The starting design is a nanobody (VHH) directed at a DUF2188 domain-containing protein from Pseudomonas. Its structures are models, and every verdict on whether a change strengthens, weakens or maintains binding comes from computation, not measurement.

Target: MSNYHVVPVGLHWELHIEGSNEALIKADTRLEVVSQLSVFMKRKAGSVKIHTRDDRLEEQRLYTGIDPTGFDQ

Starting design: QVQLQESGGGLVQPGGSLRLSCAASGSTSSIKLMGWYRQVPGKERELVATITRSGSEMFADSARGRFTISRGNAKNTVYLQMNNLKPEDTAVYYCWSQDSYNYGNETWGQGTQVTVSS

Predicted structure:
């Protein structure tokens, strides 16, 4: 089970695995990062913590690894 | 309606590099994401990397730092540059596309074998 964060980095937004500063997704907007989560998390179990522009937790999504429709709030 | 054709696979020694290419044809204006999955026999296909029409890149944990993805000038071709290859990268690599950022119609290429062996 892996934990990920969607965070602002400079003028961009990135997805990082917790404990790493390497970008797994890099996009100009948070929406563009978030829109790709269903593909990224396909068949993965874990959580994605989505931050605000001022880097506070706004939302957490839980993924089971089996259910492609499991990205409810 | 979309067809994908891969090329560039082969046999390489550990630490080596390969560049995979995928050309899309047909109704290519519908494509939102293009990229690569790979499959080791007996396992499910797993994401390697994707790129959006706008150029946003995505990498699986196993690919980060070693692989890069890019689009060609016409945006109907994607390239996967694989560096510092390891035996665990041995798999069939499939070009893949999807007509939506979130759950859409998928198209798969026929696959190209990459073998990393000393």
């Amino acid at each position: 089970m892996s934990n990920y964060h969607v965070v602002p980095v400079g003028l961009h937004w990135e997805l990082h695995i917790e404990g790493s500063n390497e970008a797994l997704i890099k996009a100009d907007t948070r929406l563009e990062v978030v829109s790709q989560l269903s593909v990224f998390m396909k068949r993965k179990a874990g959580s994605v913590k989505i931050h605000t522009r001022d880097d506070r937790l706004e939302e957490q999504r839980l993924y089971t690894g089996i259910d492609p429709t499991g990205f409810d709030q | 309606q979309v067809q994908l054709q891969e090329s560039g696979g082969g046999l390489v020694q550990p630490g080596g590099s390969l560049r995979l290419s995928c050309a899309a044809s047909g109704s290519t204006s519908s494509i939102k994401l293009m990229g690569w999955y790979r499959q080791v026999p007996g396992k499910e296909r797993e994401l390697v990397a994707t790129i959006t029409r706008s150029g946003s890149e995505m990498f699986a944990d196993s690919a980060r730092g070693r692989f890069t993805i890019s689009r060609g000038n016409a945006k109907n071709t994607v390239y996967l540059q694989m560096n510092n290859l390891k035996p665990e990268d041995t798999a069939v690599y499939y070009c893949w596309s999807q007509d939506s950022y979130n759950y859409g119609n998928e198209t798969w290429g026929q696959g190209t074998q990459v073998t990393v062996s000393s």

Residues are numbered sequentially along each chain, not by an antibody scheme. The binder's CDR2 runs beside a target strand, with E57 and F59 making backbone hydrogen bonds to the target's K26 and L24. It also reaches a target helix, where the binder's T52 and S54 hydrogen-bond to E32, S56 hydrogen-bonds to Q36, and M58 rests against Q36, V39 and F40.

CDR3 meets the same helix around S35, S38 and V39, and its E106 forms a salt bridge with the target's K42. From the framework, L47 lies against the target's F40, while E44 and R64 pair with the target's R43 and E22. Each round makes a substitution in the binder and compares it with the baseline, the best design up to that point.

In round 1, what is the likely effect of F59L, in CDR2?

Prediction: Likely a loss in binding. F59 hydrogen-bonds through its backbone to the target's L24, and the leucine variant yields no reliable model of the complex. Leucine has the same backbone groups, so the aromatic ring may matter indirectly, perhaps by supporting this stretch of the binder. The starting design remains the baseline.

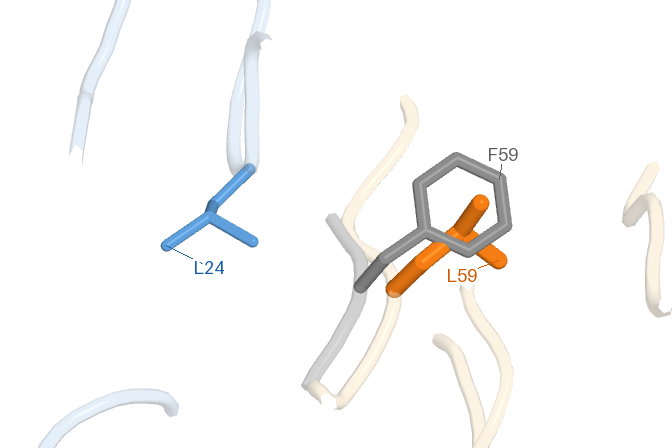
F59L near the target's L24, with the old side chain in gray, the new one in orange and target residues in blue. Dashes in these pictures mark polar contacts in a single prediction; the text counts only contacts that most of the models share.

In round 2, is it fair to say that T52S, in CDR2, outperforms the baseline?

Prediction: Yes, it is expected to bind better. Threonine and serine both hydrogen-bond to the target's E32, so the contacts do not explain the gain. Shedding a methyl group may let the hydroxyl settle more comfortably against the carboxylate. T52S is carried forward into the new baseline.

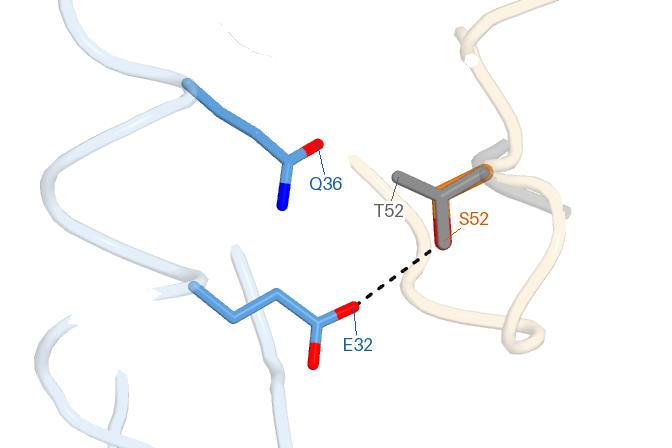
T52S with the target's E32 and Q36.

In round 3, should we expect Y101F, in CDR3, to boost binding?

Prediction: No, expect a decline. In the baseline, Y101 only grazes the target's S35, Q36, S38 and V39, whereas phenylalanine packs against S35 and Q36. Closer packing thus brings no benefit here. The tyrosine hydroxyl may suit this fairly polar surface, although no specific bond accounts for the difference. Y101 stays.

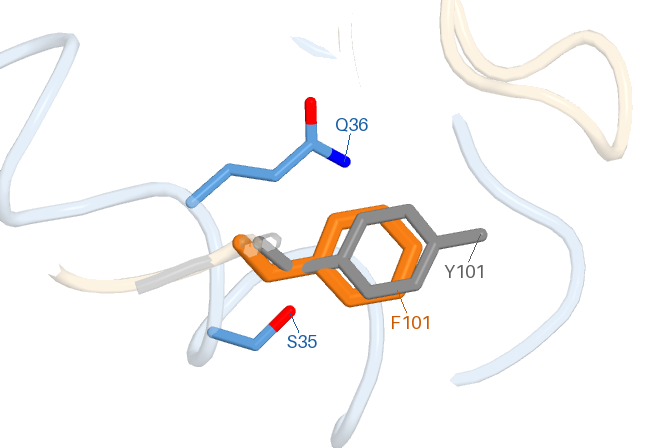
Y101F with the target's S35 and Q36.

In round 4, what is S54I, in CDR2, likely to do?

Prediction: Likely a large loss in binding. S54 hydrogen-bonds to the target's E32, and with isoleucine the binder has no dependable placement. Isoleucine cannot replace the hydroxyl and would put a bulky hydrocarbon beside a charged group, which plausibly explains the drop. S54 is retained.

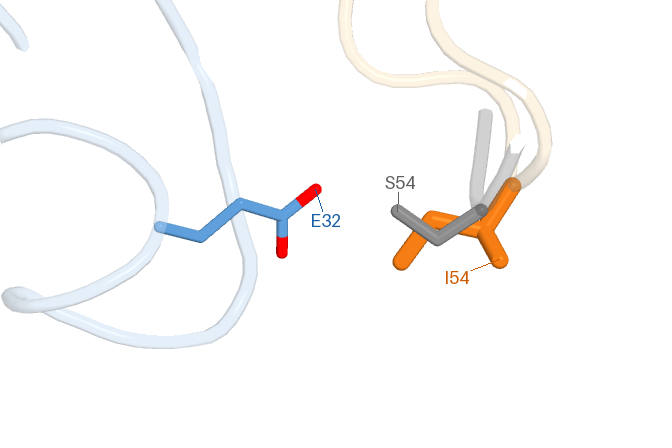
S54I with the target's E32.

In round 5, does F59L outperform the baseline now that S52 is present?

Prediction: No, it is expected to underperform. This time the model shows L59 making the same backbone hydrogen bond to the target's L24 as F59. Keeping that bond is evidently not enough, which fits a supporting role for the ring without establishing one. F59 stays.

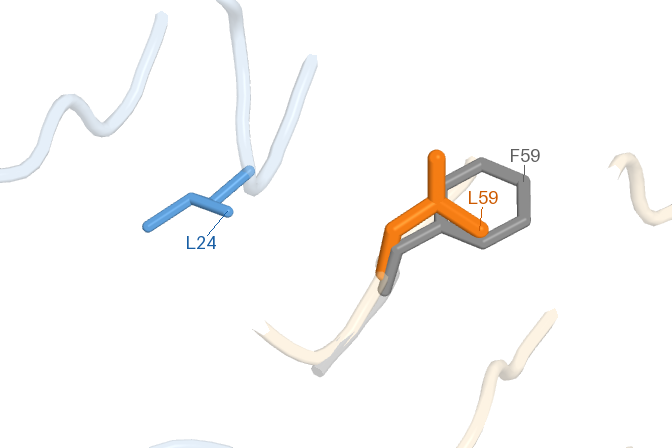
F59L with the target's L24.

In round 6, should we expect E106N, in CDR3, to strengthen binding?

Prediction: No, expect a steep decline. E106 forms a salt bridge with the target's K42, and the asparagine variant cannot be positioned with confidence. Asparagine is both neutral and shorter, so it probably lacks the charge and the reach that suit this lysine. E106 is kept.

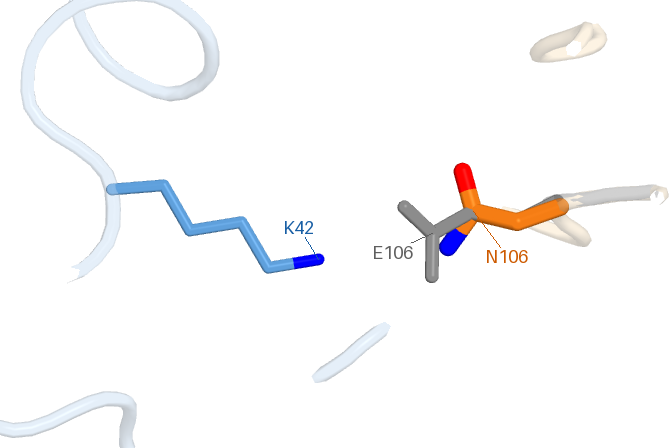
E106N laid onto the earlier design's pose, with the target's K42.

In round 7, what is the likely effect of G104L, in CDR3?

Prediction: Likely no real change. Neither glycine nor leucine makes a lasting contact with the target. Elsewhere, the binder's Y101 gains packing on Q36 and a backbone hydrogen bond to S38, and its R64 gains a hydrogen bond to S20, while its N102 loses the bond to S38. These shifts bring no net advantage, and the baseline keeps G104.

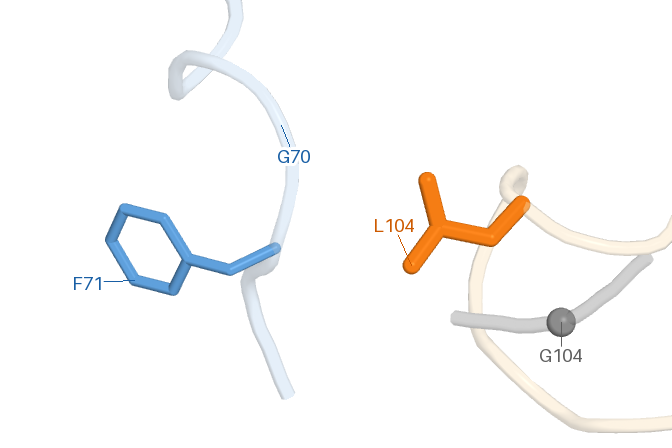
G104L with the target's G70 and F71, the old binder laid onto the new pose.

In round 8, is it fair to say that S52K, in CDR2, outperforms the baseline?

Prediction: No, it is expected to fall far short. S52 hydrogen-bonds to the target's E32, and the lysine variant gives no trustworthy complex. A positive charge looks like a natural partner for glutamate, but lysine is long. With serine favored over both threonine and lysine, limited room is a reasonable inference. S52 stays.

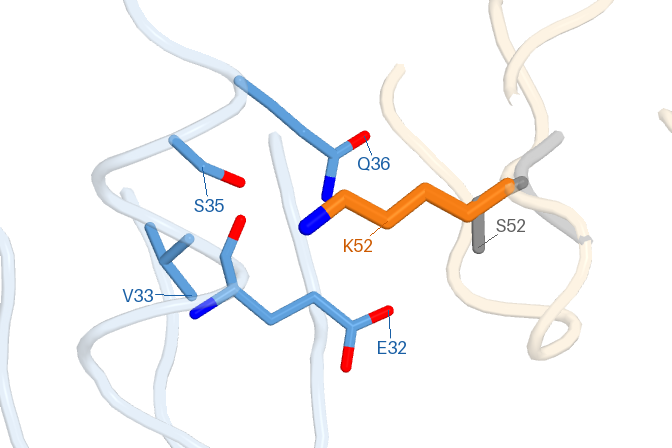
S52K laid onto the earlier design's pose, with the target's E32, V33, S35 and Q36.

In round 9, should we expect M58Y, in CDR2, to boost binding?

Prediction: No, expect a sharp decline. M58 nestles against I25 on the target's strand and Q36, V39 and F40 on its helix. With tyrosine, no convincing arrangement emerges. A rigid ring with a polar tip probably fits this largely hydrophobic spot less well than a flexible methionine. M58 is retained.

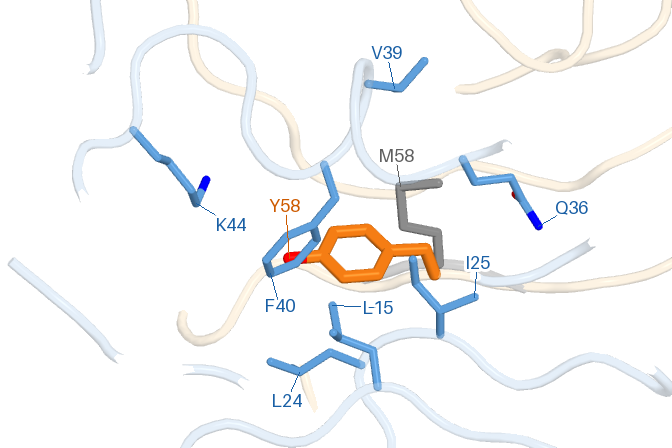
M58Y laid onto the earlier design's pose, with target residues including I25, Q36, V39 and F40.

In round 10, what is M58I likely to do?

Prediction: Likely a large loss in binding. The binder again lacks a reliable placement, so nothing can be seen to replace methionine's packing on the target's I25, Q36, V39 and F40. Isoleucine is hydrophobic and similar in volume, but shorter and branched near the backbone, which suggests that shape matters here. M58 stays.

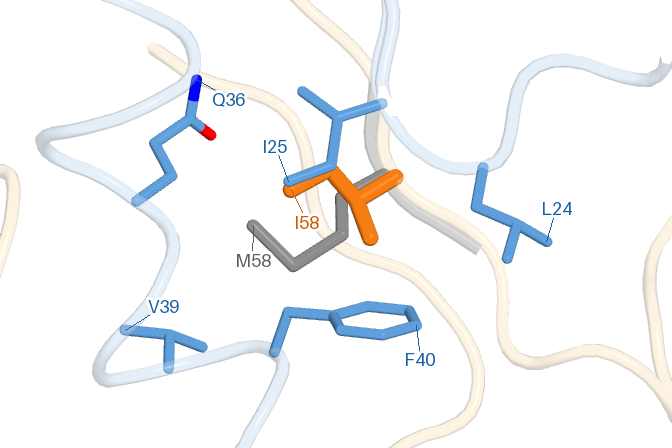
M58I laid onto the earlier design's pose, with the target's L24, I25, Q36, V39 and F40.

In round 11, does L33P, in CDR1, outperform the baseline?

Prediction: No, it is expected to do much worse. In the baseline, L33 packs against the target's Q36, while the proline variant's position is uncertain. Proline lacks leucine's reach, and it also constrains the backbone and removes an amide hydrogen. Lost packing, local distortion or both could be responsible. L33 is kept.

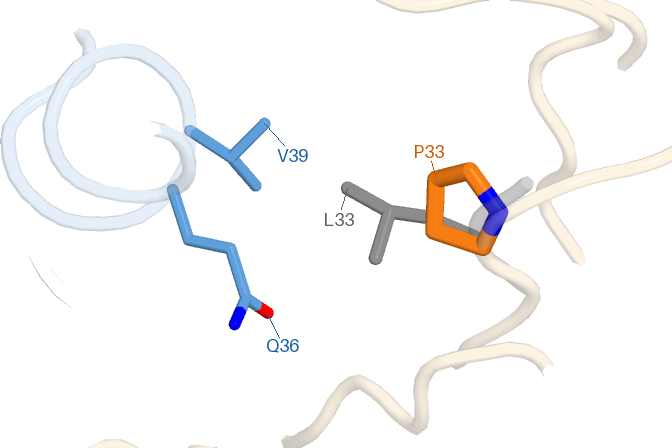
L33P laid onto the earlier design's pose, with the target's Q36 and V39.

In round 12, should we expect S56K, in CDR2, to improve binding?

Prediction: No, expect a decline. S56 hydrogen-bonds to the target's K26 backbone and to Q36, and sits against A27 and E32. The lysine variant docks differently, with K56 resting on the target's I66. The long side chain probably cannot fit where serine links the strand and the helix. S56 stays.

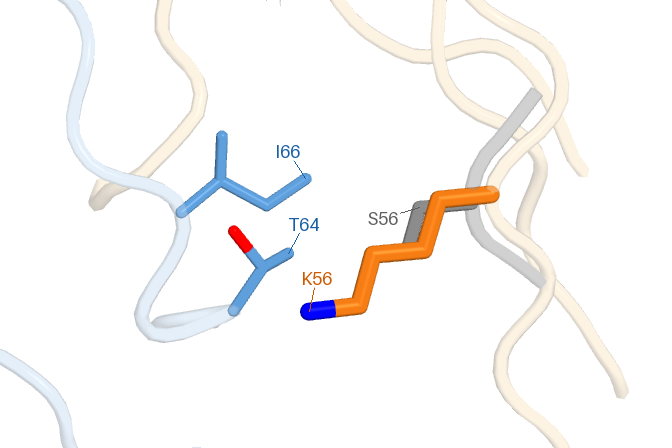
S56K with the target's T64 and I66, the old binder laid onto the new pose.

In round 13, what is the likely effect of S56N?

Prediction: Likely a large loss in binding. Asparagine can form hydrogen bonds, yet the variant produces no credible complex in which to match serine's bonds to the target's K26 and Q36. Together with the lysine result, this suggests a need for serine's small size and geometry, beyond polarity alone. The baseline is unchanged.

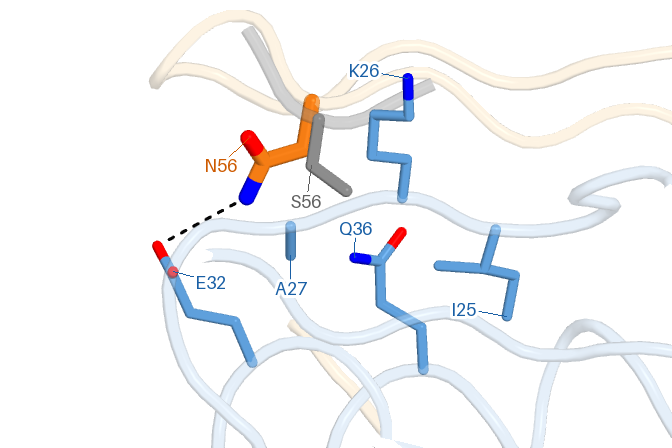
S56N with the target's I25, K26, A27, E32 and Q36.

In round 14, is it fair to say that M58F outperforms the baseline?

Prediction: No, it is expected to be far weaker. Methionine's fit against the target's I25, Q36, V39 and F40 gives way to an unresolved placement. Phenylalanine has no hydroxyl, so polarity alone is unlikely to explain the tyrosine result. All the replacements so far fit a preference for a slender, unbranched chain. M58 stays.

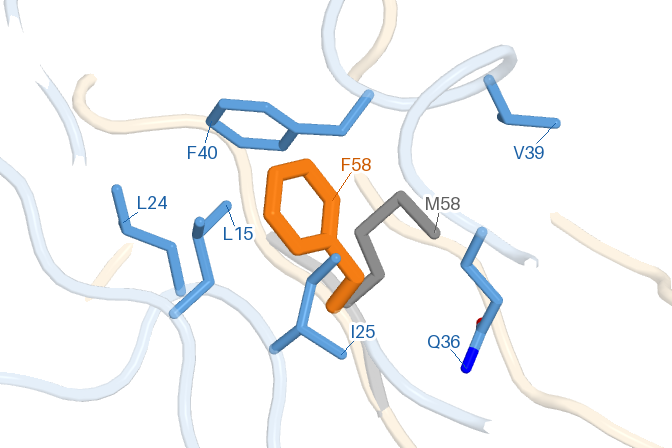
M58F laid onto the earlier design's pose, with target residues including I25, Q36, V39 and F40.

In round 15, should we expect N102Y, in CDR3, to boost binding?

Prediction: No, expect a decline. N102 hydrogen-bonds to the target's S38, whereas tyrosine merely brushes S35, S38 and V39. The ring appears to give up a polar interaction without finding enough packing to compensate. N102 is retained.

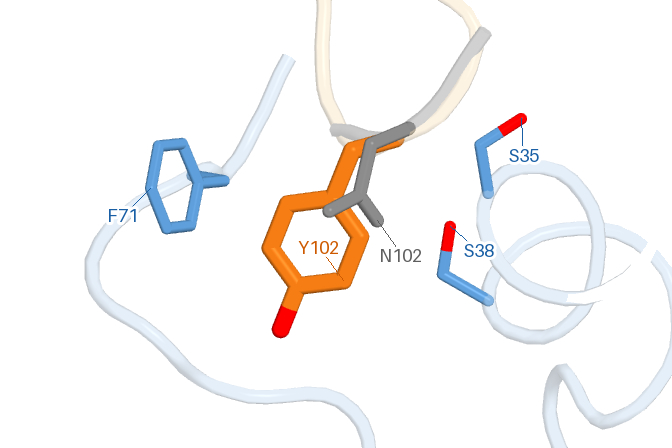
N102Y with the target's S35, S38 and F71.

In round 16, what is L33S, in CDR1, likely to do?

Prediction: Likely a large loss in binding. Leucine's contact with the target's Q36 has no visible replacement, since the variant cannot be placed reliably. Serine imposes none of proline's backbone constraints, so the simplest reading of both results is that leucine's hydrophobic bulk matters, either at the interface or within the binder. L33 stays.

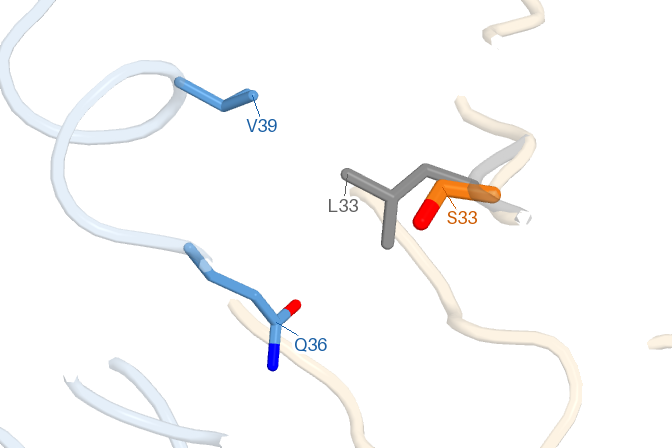
L33S laid onto the earlier design's pose, with the target's Q36 and V39.

In round 17, does N102V, in CDR3, outperform the baseline?

Prediction: No, it is expected to underperform. Valine still hydrogen-bonds to the target's S38, using its backbone, but the binder's S52 loses its bond to E32. The substitution may nudge the interface out of alignment. As with tyrosine, a compact polar side chain seems better suited here, and N102 is kept.

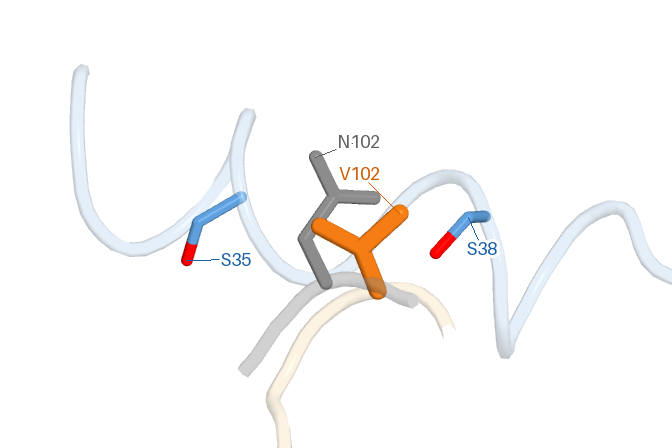
N102V with the target's S35 and S38.

In round 18, should we expect Q98I, in CDR3, to boost binding?

Prediction: Yes, a boost is likely. Q98 only skims the target's V39, and isoleucine has no persistent target contact. The binder's Y101 gains packing on Q36 and a backbone hydrogen bond to S38, while N102 loses its bond to S38 and Y103 its packing there.

Isoleucine may act by shaping CDR3. However, G104L produces similar shifts at Y101 and N102 without a gain, so these contacts do not fully explain the result. Q98I joins T52S in the new baseline.

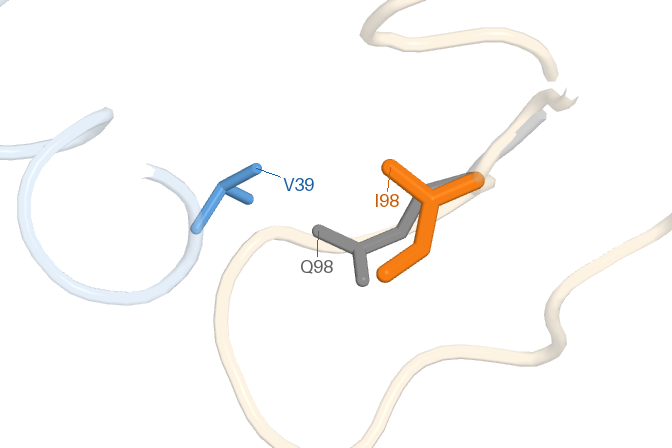
Q98I with the target's V39.

In round 19, what is the likely effect of M58F with I98 in place?

Prediction: Likely a large loss in binding. M58 still packs against the target's I25, Q36, V39 and F40, and the phenylalanine variant again has no dependable placement. The change in CDR3 does not appear to make room for a ring here. M58 stays.

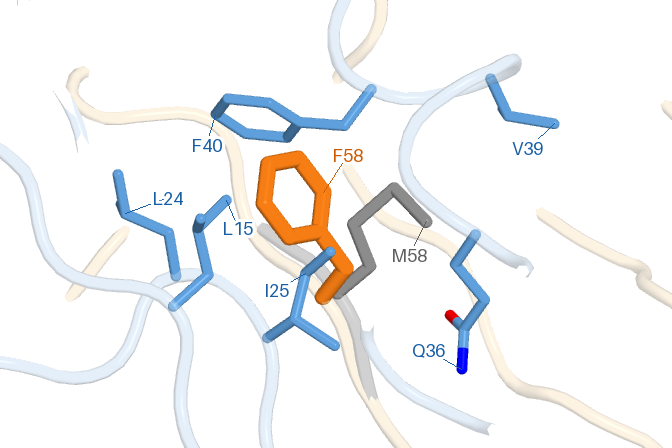
M58F laid onto the earlier design's pose, with target residues including I25, Q36, V39 and F40.

The best design overall carries T52S and Q98I. It is predicted to bind far better than the starting design, although confidence in its modelled interface is only moderate.

Final design: QVQLQESGGGLVQPGGSLRLSCAASGSTSSIKLMGWYRQVPGKERELVATISRSGSEMFADSARGRFTISRGNAKNTVYLQMNNLKPEDTAVYYCWSIDSYNYGNETWGQGTQVTVSS

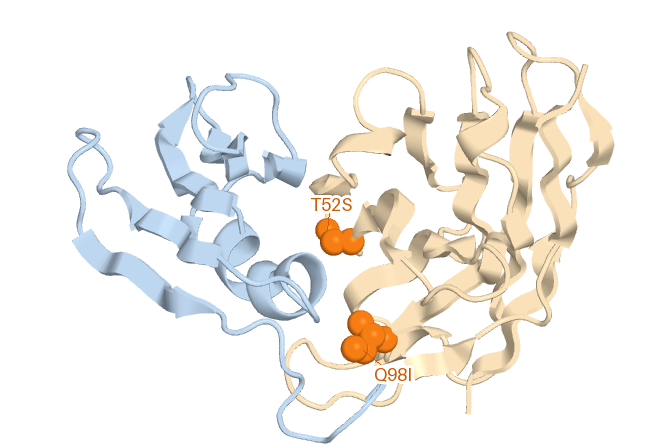
The whole final complex, with the target in pale blue, the binder in pale orange and the side chains changed by T52S and Q98I as orange spheres.

Against this target, the predictions favor a CDR2 that pairs its backbone with the target's L24 and K26 and presents small hydroxyl side chains to the neighboring helix. That means serine at binder positions 52 and 54 for E32, and at 56 for Q36 and the K26 backbone. Larger residues fare worse at each, even when their charge or polarity looks suitable.

For packing, they favor flexible methionine at 58 against the target's I25, Q36, V39 and F40, and leucine at 33 against Q36 and V39. Aromatic rings and isoleucine are best avoided at 58, as are proline and serine at 33. Phenylalanine is preferred to leucine at 59, even though its contact is through the backbone.

In CDR3, the predictions favor glutamate at 106 for the target's K42, tyrosine over phenylalanine at 101, and asparagine over tyrosine or valine at 102, although the final model lacks N102's bond to S38. Isoleucine is favored at 98, apparently for an indirect effect, while leucine at 104 makes little difference. The binder's E44, L47, R64, W96 and Y103 also touch the target, but their preferences are untested. Overall, the predictions favor keeping the small polar residues, the methionine and the K42 salt bridge, and avoiding extra bulk where CDR2 meets the target.